# How a Nanobody Meets the Bacillithiol System Protein YtxJ

## The starting design and how it sits

The target is YtxJ, the bacillithiol system redox-active protein from Bacillaceae; the chain shown may be one domain of it. The binder is a nanobody, a single antibody domain that reaches its target mainly through three loops, CDR1, CDR2 and CDR3. Every structure and every statement about binding here comes from computation, and nothing has been measured at the bench. Residues are numbered sequentially along each chain, not by an antibody scheme.

Target sequence: MKKIESKEQLTELYKQNEPFFLMKNSTTCPISSEAFNEMESYADSNPAYPVYYLNVQELRDVSHEIAEDLNVKHESPQVLFINKEEVVWNASHWKVTKKNAEKATTQL

Starting binder sequence: EVQLQASGGGLVQAGGSLRLSCAASRSISGLQSVGWYRQAPGKQRELVASIFSDGDTYYPDSVKGRFAISRDNAENTVYLQMNSLKPEDTAVYYCNTMDEDDDLFWGQGTQVTVSS

A model of the two together, with the target as the first chain:
């Protein structure tokens, strides 16, 4: 996965107008560690769309802003599938899996 | 900050039941999740049950069908009903919570010992 370290990097992704996954990762949550491994495995499988993550402890204001702007409840771990600044699929906690991410792309 | 008090552990025969309680120092209705974890000697801590803010629950296969998590929002308390207990369930049980800001809080452990 590619790390998002600033709001500017996220803004650049929106401008590309291409679908992408964004994982909200928690650095302290045991569930998030397993979810991170699932999404790393997905990203390494040559996925159809790029896979990004941010650490919520590092970008709390950005994490909440995403939830407000895209009208999706903030959780961590959480994966958002974003197309044209709209969340077209999301999963949280135990539902953050490689299999579910693969399945989400079939809904475009 | 959330303070958590776990209780209800003890010694029980295999096939028996126990109910653990986790009392929170604040309202639990707004928390992202409340969960129970266990750690046996020499093993990593593992999740055994979670309940989320929407009421959805999760159990790993090792306890599914035997353990039930529930909450009482009026009492700010989460319960773990453990049935059909096995010696393999012997561990220290911890409750935890994640709040709205992704901060994690852990309770003190309560020992559960299942004798054959």

The starting design sits over a mostly polar patch of target loops, edged by the helix residues Pro30, Ile31 and Arg60. From CDR1, binder Gln32 packs against target Glu75 and hydrogen-bonds to the backbone of target Ser76. From CDR2, Phe52 lies on target His93 and Trp94, Tyr58 also lies on Trp94, Ser53 hydrogen-bonds to Lys73, and Asp56 forms a salt bridge with Lys95.

CDR3 covers the other side. Binder Met98 and Leu104 pack on target Cys29. Asp101 hydrogen-bonds to target Arg60 through its backbone, while Asp103 makes a salt bridge with that same arginine. Asp102 packs on Val56 and His74 and hydrogen-bonds to His74 and Ser76. This design is the first current lead.

## CDR2 over Trp94 and CDR1 beside Ser76

Binder Tyr58, in CDR2, packs on target Trp94. Comment on whether tyrosine 58 to histidine favours or disfavours binding to the target.

Prediction: it favours binding, and the substitution is carried forward. His58 still packs on Trp94, and framework residue Leu47 now packs there too. A likely reason is that histidine keeps an aromatic ring against the tryptophan while being smaller, leaving room for a neighbour.

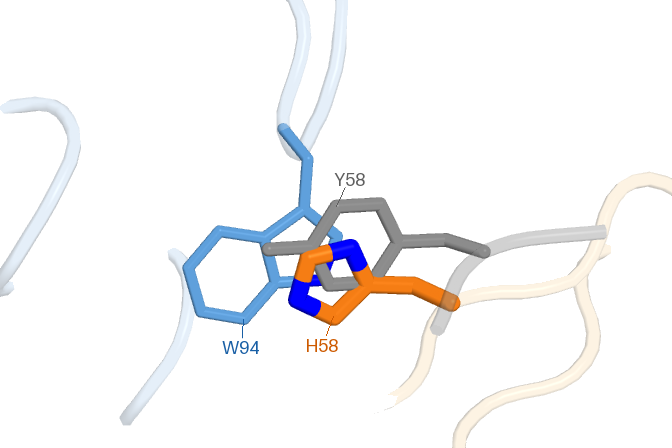
Close-up of tyrosine 58 to histidine, with the old side chain in gray, the new one in orange and target residue Trp94 in blue. In every panel, a dashed line is a polar contact in that particular model; the discussion ignores those that don't recur across predictions.

Binder Gln32 hydrogen-bonds to the backbone of target Ser76, and His58 packs on Trp94. Does pairing glutamine 32 to threonine with histidine 58 back to tyrosine leave binding unchanged?

Prediction: no, binding goes down by a large margin, and the current lead stays. Neither new side chain has a reliable modelled placement, so contacts cannot explain the fall. Returning to Tyr58 gives up an earlier predicted gain, but how much of the loss belongs to Thr32 is unclear.

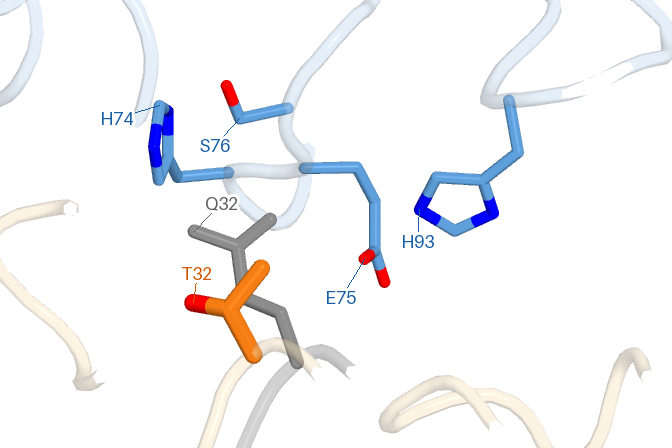
Close-up of glutamine 32 to threonine, with target residues His74, Glu75, Ser76 and His93.

Take position 32 alone, where Gln32 holds the backbone of target Ser76. Is binding to the target diminished in the glutamine 32 to serine variant?

Prediction: yes, diminished, so Gln32 is kept. Ser32 makes only marginal contact with target His93, and the hydrogen bond to Ser76 is gone. The probable cause is size: serine's side chain is much shorter than glutamine's.

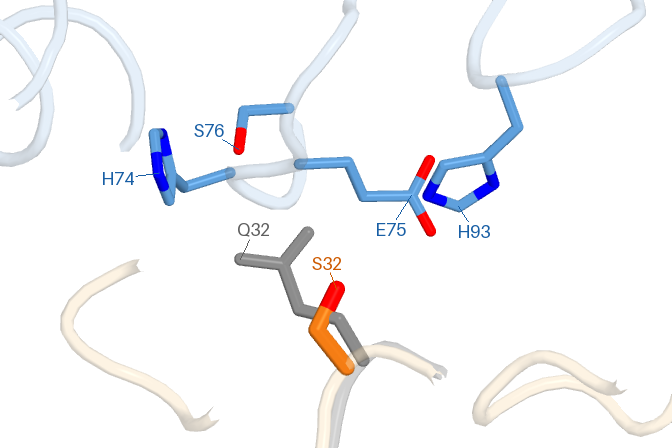
Close-up of glutamine 32 to serine, with target residues His74, Glu75, Ser76 and His93.

## CDR3 over Cys29, with CDR1 and CDR2 alongside

Binder Met98, in CDR3, packs on target Cys29. I only have budget for variants that improve binding. Does methionine 98 to glutamate qualify?

Prediction: it doesn't; binding is about flat, and the current lead keeps Met98. Glu98 hydrogen-bonds to target Ser76 but no longer packs on Cys29. One polar contact gained for one greasy contact lost may simply balance out.

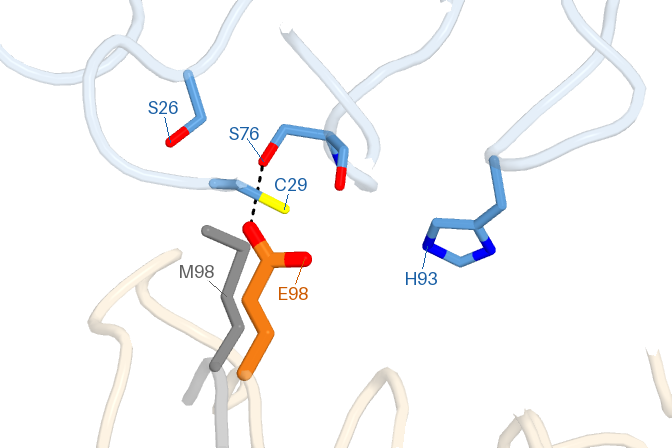
Close-up of methionine 98 to glutamate, with target residues Ser26, Cys29, Ser76 and His93.

Gln32 again bonds to the Ser76 backbone, while Asp56 of CDR2 lies near target Lys95, here in only slight contact. Kindly let me know what you would expect glutamine 32 to asparagine, together with aspartate 56 to valine, to do to the strength of binding, if anything.

Prediction: probably weaken it, and severely; neither substitution is kept. Neither new residue is placed reliably. Valine cannot offer Lys95 a negative charge, which may contribute, but the two substitutions cannot be separated here.

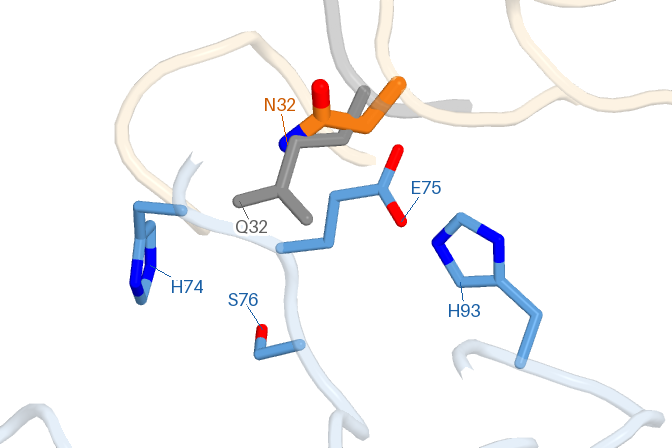
Close-up of glutamine 32 to asparagine, with target residues His74, Glu75, Ser76 and His93.

Two CDR3 residues come next: Asp101, whose backbone hydrogen-bonds to target Arg60, and Leu104, which packs on Thr28 in the current lead. Can you tell me whether aspartate 101 to asparagine plus leucine 104 to tyrosine improves or worsens binding to the target?

Prediction: worsens it, and the current lead is unchanged. The contacts do not show why. Asn101 keeps the backbone bond to Arg60, and Tyr104 packs on both Cys29 and Pro30, so on paper little is lost.

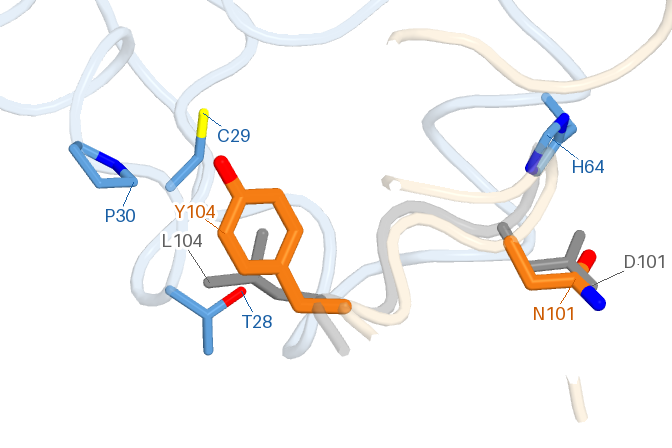
Close-up of leucine 104 to tyrosine and aspartate 101 to asparagine, with target residues Thr28, Cys29, Pro30 and His64.

Gln32 is neutral, and its side chain reaches the backbone of target Ser76. Comment on whether glutamine 32 to arginine favours or disfavours binding to the target.

Prediction: it disfavours binding, and Gln32 stays. A positive charge near target Glu75 might look attractive, yet Arg32 has no dependable placement in the model. The contacts therefore offer no explanation.

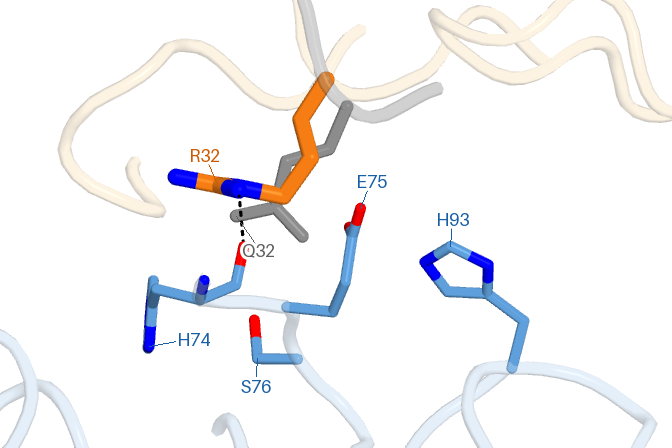
Close-up of glutamine 32 to arginine, with target residues His74, Glu75, Ser76 and His93.

## CDR2 by Glu75 and His93, and CDR3 by Thr28 and His74

Binder Phe52, in CDR2, packs on target Ile31, His93 and Trp94. Does phenylalanine 52 to histidine leave binding unchanged?

Prediction: no, binding goes up, and His52 joins His58 in the current lead. His52 hydrogen-bonds to target Glu75 and still packs on His93. Nearby, binder Ser50 gains a hydrogen bond to Trp94, while Ser53 loses its bond to Lys73. Histidine probably helps by being aromatic and polar at once, which suits a patch where an acid sits beside a ring.

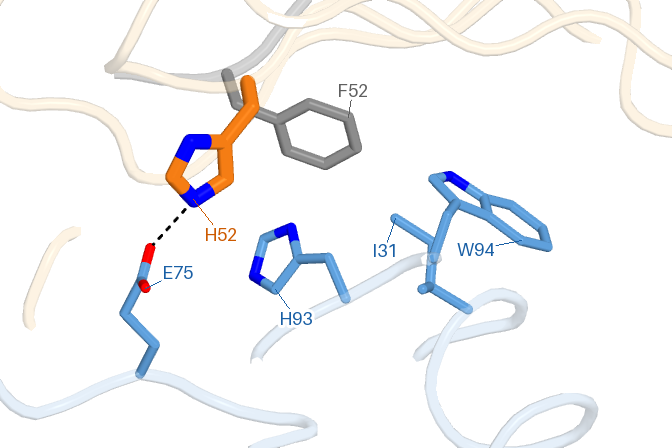
Close-up of phenylalanine 52 to histidine, with target residues Ile31, Glu75, His93 and Trp94.

Leu104, near the end of CDR3, packs on target Thr28. Is binding to the target diminished in the leucine 104 to histidine variant?

Prediction: yes, strongly diminished, and Leu104 remains. His104 does pack on target Cys29, so contact alone does not account for the drop. The likelier issue is polarity, with a histidine ring replacing a purely greasy side chain.

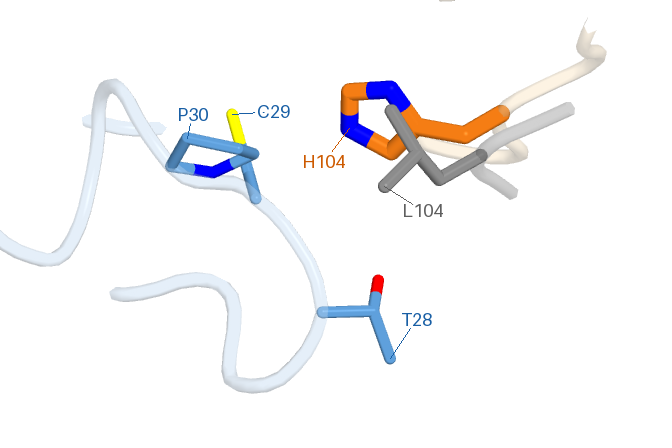
Close-up of leucine 104 to histidine, with target residues Thr28, Cys29 and Pro30.

In the current lead, Gln32 packs on target Glu75 and hydrogen-bonds to His93 and the Ser76 backbone. Asp102 of CDR3 packs on Val56 and His74 and hydrogen-bonds to His74 and Ser76. I only have budget for variants that improve binding. Does glutamine 32 to tyrosine with aspartate 102 to serine qualify?

Prediction: it doesn't; binding goes down sharply, and both originals stay. Tyr32 packs on His74 and Glu75 and bonds to the His74 backbone, and binder Asp101 gains a hydrogen bond to His64. Ser102, however, keeps only its bond to Ser76. Serine is smaller and uncharged, which may explain the contacts lost at 102, though the fall cannot be assigned to either substitution.

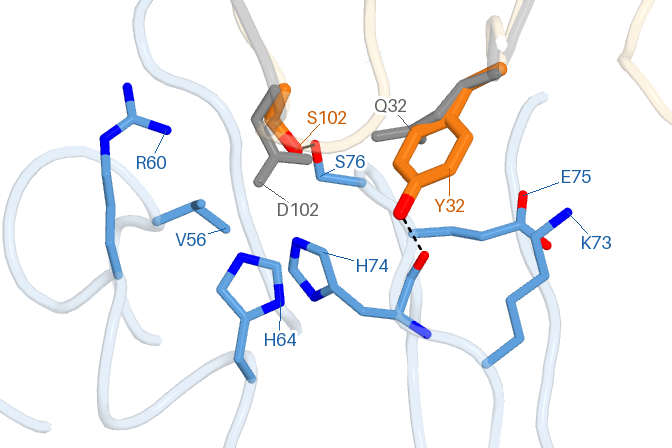
Close-up of aspartate 102 to serine and glutamine 32 to tyrosine, with target residues Val56, Arg60, His64, Lys73, His74, Glu75 and Ser76.

## CDR2 by Lys95 and Trp94, with CDR1 beside it

Asp56 forms a salt bridge with target Lys95, and His58 packs on Trp94. Kindly let me know what you would expect aspartate 56 to valine, together with histidine 58 to aspartate, to do to the strength of binding, if anything.

Prediction: probably weaken it, by a large amount, so the current lead holds. Neither new side chain is placed reliably. The pair removes the charge facing Lys95 and the ring facing Trp94, and either loss could matter.

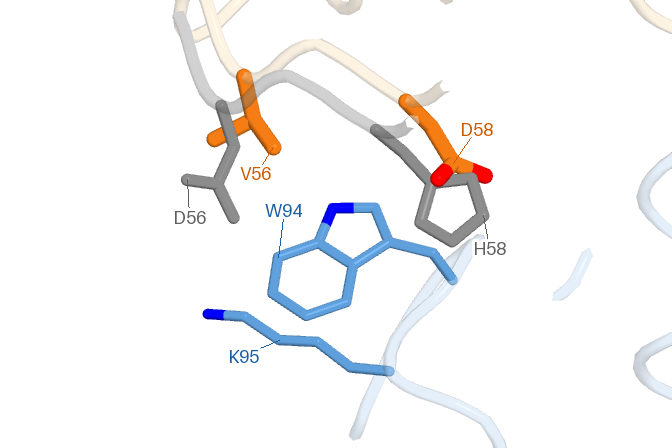
Close-up of histidine 58 to aspartate and aspartate 56 to valine, with target residues Trp94 and Lys95.

Gln32 keeps its contacts with target Glu75, Ser76 and His93, and Ser50 of CDR2 hydrogen-bonds to Trp94. Can you tell me whether glutamine 32 to histidine plus serine 50 to phenylalanine improves or worsens binding to the target?

Prediction: worsens it greatly, and neither substitution is adopted. The model gives no trustworthy position for His32 or Phe50. Phenylalanine is far bulkier than serine and cannot hydrogen-bond through its side chain, a plausible but unproven part of the problem.

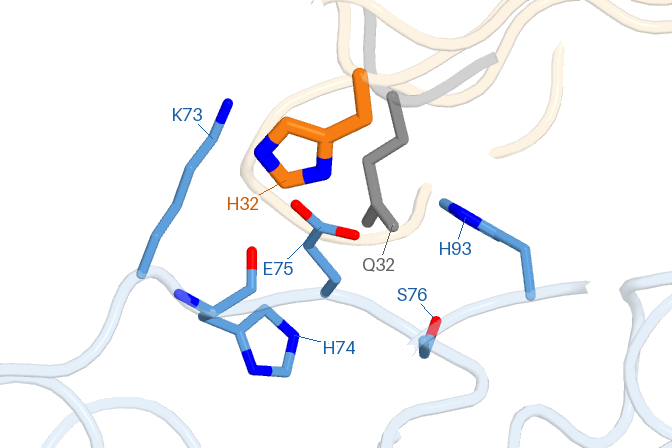
Close-up of glutamine 32 to histidine, with target residues Lys73, His74, Glu75, Ser76 and His93.

## CDR3 between Arg60 and Ser76

Asp101 hydrogen-bonds to target Arg60 through its backbone. Comment on whether aspartate 101 to tyrosine favours or disfavours binding to the target.

Prediction: it does neither, to any clear extent, and the current lead keeps Asp101. Tyr101 makes the same backbone bond to Arg60. Since the side chain is not what holds the arginine, changing it may matter little.

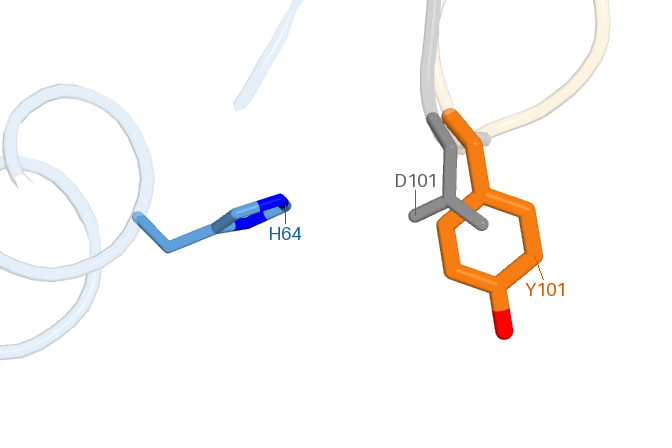
Close-up of aspartate 101 to tyrosine, with target residue His64.

Met98 packs on target Cys29, as before, but the current lead now carries His52. Does methionine 98 to glutamate leave binding unchanged in this setting?

Prediction: no, binding goes up, and Glu98 is carried forward. Glu98 hydrogen-bonds to target Ser76, just as it does in the earlier, neutral variant; here binder Leu104 also packs on Pro30. That extra packing may tip the balance, although the contacts do not show how His52 would bring it about.

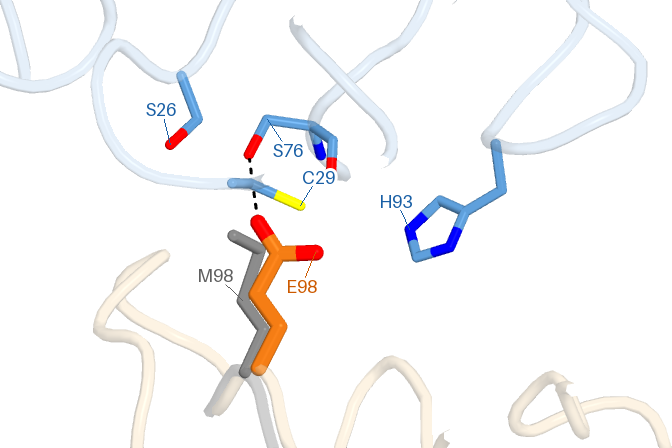
Close-up of methionine 98 to glutamate, with target residues Ser26, Cys29, Ser76 and His93.

## CDR2 by Lys73 and Glu75, with CDR3 at Cys29

Ser53 of CDR2 makes only slight contact with target Lys73 and Glu75, and Leu104 packs on Pro30. Is binding to the target diminished in the variant with serine 53 to arginine and leucine 104 to isoleucine?

Prediction: no; it is enhanced, and both substitutions enter the current lead. Arg53 forms a salt bridge with Glu75 and packs on Lys73, despite the like charge there. Ile104 packs on Cys29, while binder Asp103 loses its salt bridge with Arg60. The new pairing of opposite charges is a reasonable explanation, but Ile104 may share the credit.

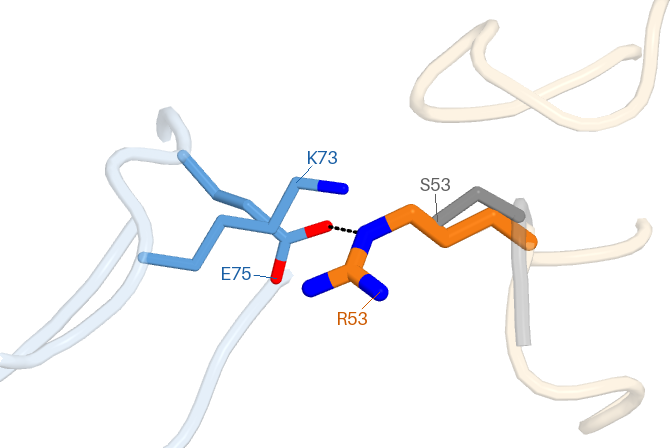
Close-up of serine 53 to arginine, with target residues Lys73 and Glu75.

Arg53 now bridges to target Glu75 beside Lys73, and Ile104 packs on Cys29. I only have budget for variants that improve binding. Does arginine 53 to lysine with isoleucine 104 to glutamine qualify?

Prediction: it doesn't; binding goes down, and Arg53 and Ile104 stay. Lys53 sits near Lys73 without the salt bridge to Glu75, so repulsion is left uncompensated, a likely cost. Gln104 packs on Thr28 and Cys29, and binder Ser50 and Trp106 gain packing on Trp94 and Pro30, which evidently does not make up the difference.

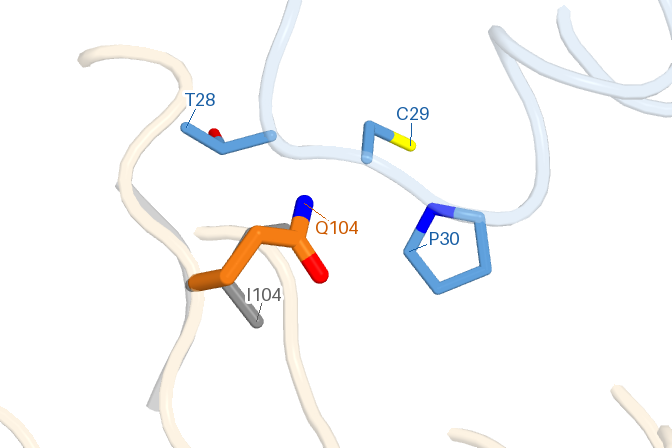
Close-up of isoleucine 104 to glutamine, with target residues Thr28, Cys29 and Pro30.

## CDR1, CDR3 and CDR2 around the rim

Gln32 still packs on target Glu75 and hydrogen-bonds to His93 and the Ser76 backbone. Kindly let me know what you would expect glutamine 32 to lysine to do to the strength of binding, if anything.

Prediction: probably weaken it, and heavily, so Gln32 is retained. Lys32 has no dependable placement. Lysine lacks glutamine's amide group, which may be what the site uses, but the model cannot confirm this.

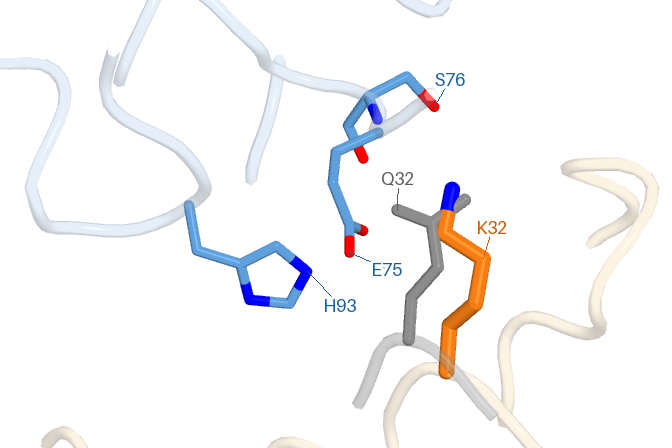
Close-up of glutamine 32 to lysine, with target residues Glu75, Ser76 and His93.

Glu100, in CDR3, only grazes target His74, and Ile104 packs on Cys29. Can you tell me whether glutamate 100 to tyrosine plus isoleucine 104 to valine improves or worsens binding to the target?

Prediction: worsens it, and the current lead is unchanged. Tyr100 packs on Lys73, Val104 still packs on Cys29, and binder Trp106 gains packing on Pro30. Glu98, though, gives up its hydrogen bond to His93 and packs on Cys29 instead. That lost polar contact may be the cost, and neither substitution can be singled out.

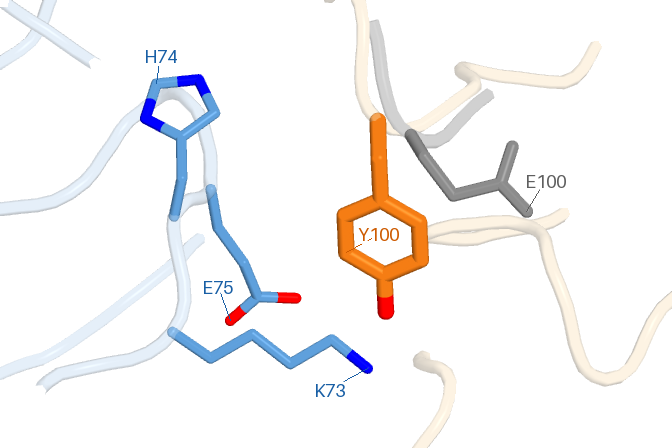
Close-up of glutamate 100 to tyrosine, with target residues Lys73, His74 and Glu75.

Asp56 pairs with target Lys95 in a salt bridge. Comment on whether aspartate 56 to arginine favours or disfavours binding to the target.

Prediction: it strongly disfavours binding, and Asp56 stays. Arg56 is not placed reliably. The simplest inference is charge: arginine would set a positive group against a lysine where an attraction used to be.

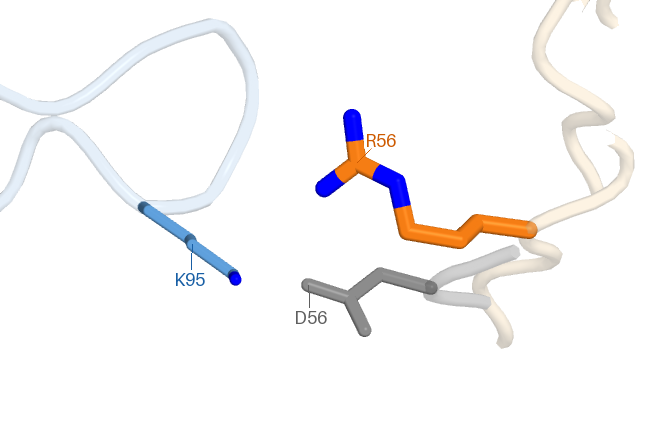
Close-up of aspartate 56 to arginine, with target residue Lys95.

## The final design

The last current lead is the overall best, and its binding is predicted to be far better than that of the starting design. It carries His52, Arg53, His58, Glu98 and Ile104.

Final binder sequence: EVQLQASGGGLVQAGGSLRLSCAASRSISGLQSVGWYRQAPGKQRELVASIHRDGDTHYPDSVKGRFAISRDNAENTVYLQMNSLKPEDTAVYYCNTEDEDDDIFWGQGTQVTVSS

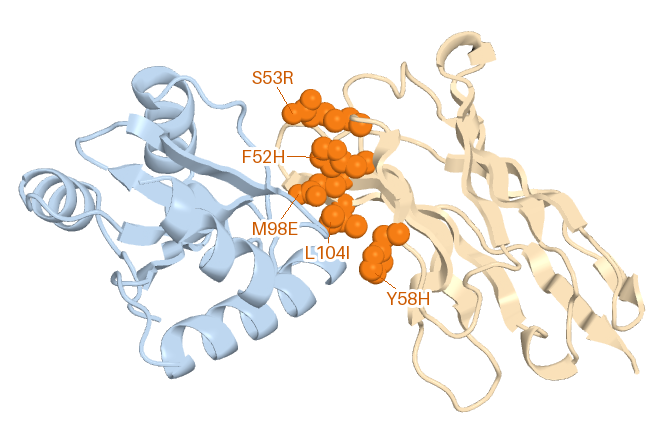
The whole final complex, with the target in pale blue, the binder in pale orange and the side chains that differ from the start as orange spheres.

## What this target wants from a binder

The predictions favor a binder that answers this polar, charged patch residue by residue. At position 32 they favor glutamine, which reaches target Glu75, His93 and the Ser76 backbone. Serine, arginine and lysine each lose on their own, and threonine, asparagine, tyrosine and histidine lose in company with other substitutions.

Position 56 calls for a negative charge facing Lys95. Arginine there is strongly disfavoured, and valine appears only in variants that fall far, each time with a partner. Position 58 wants an aromatic ring on Trp94, with histidine preferred to tyrosine. Position 52 also favors histidine over phenylalanine, next to Glu75 and His93. Arginine at 53 looks useful for its salt bridge with Glu75, but it arrives together with Ile104, so its own share is unknown.

In CDR3, glutamate at 98 suits Ser76 and His93, though its benefit appears only once His52 is present. Position 104 favors a greasy, branched side chain by Cys29: histidine is clearly poor, while tyrosine, glutamine and valine lose only alongside other changes. Asp102 is best kept for its several contacts, with the caution that its one replacement is tested together with Tyr32. Position 101 works through its backbone and tolerates tyrosine.

What to avoid, on these predictions, is positive charge facing Lys95, a lysine at 53 that meets Lys73 without reaching Glu75, and any casual replacement of Gln32.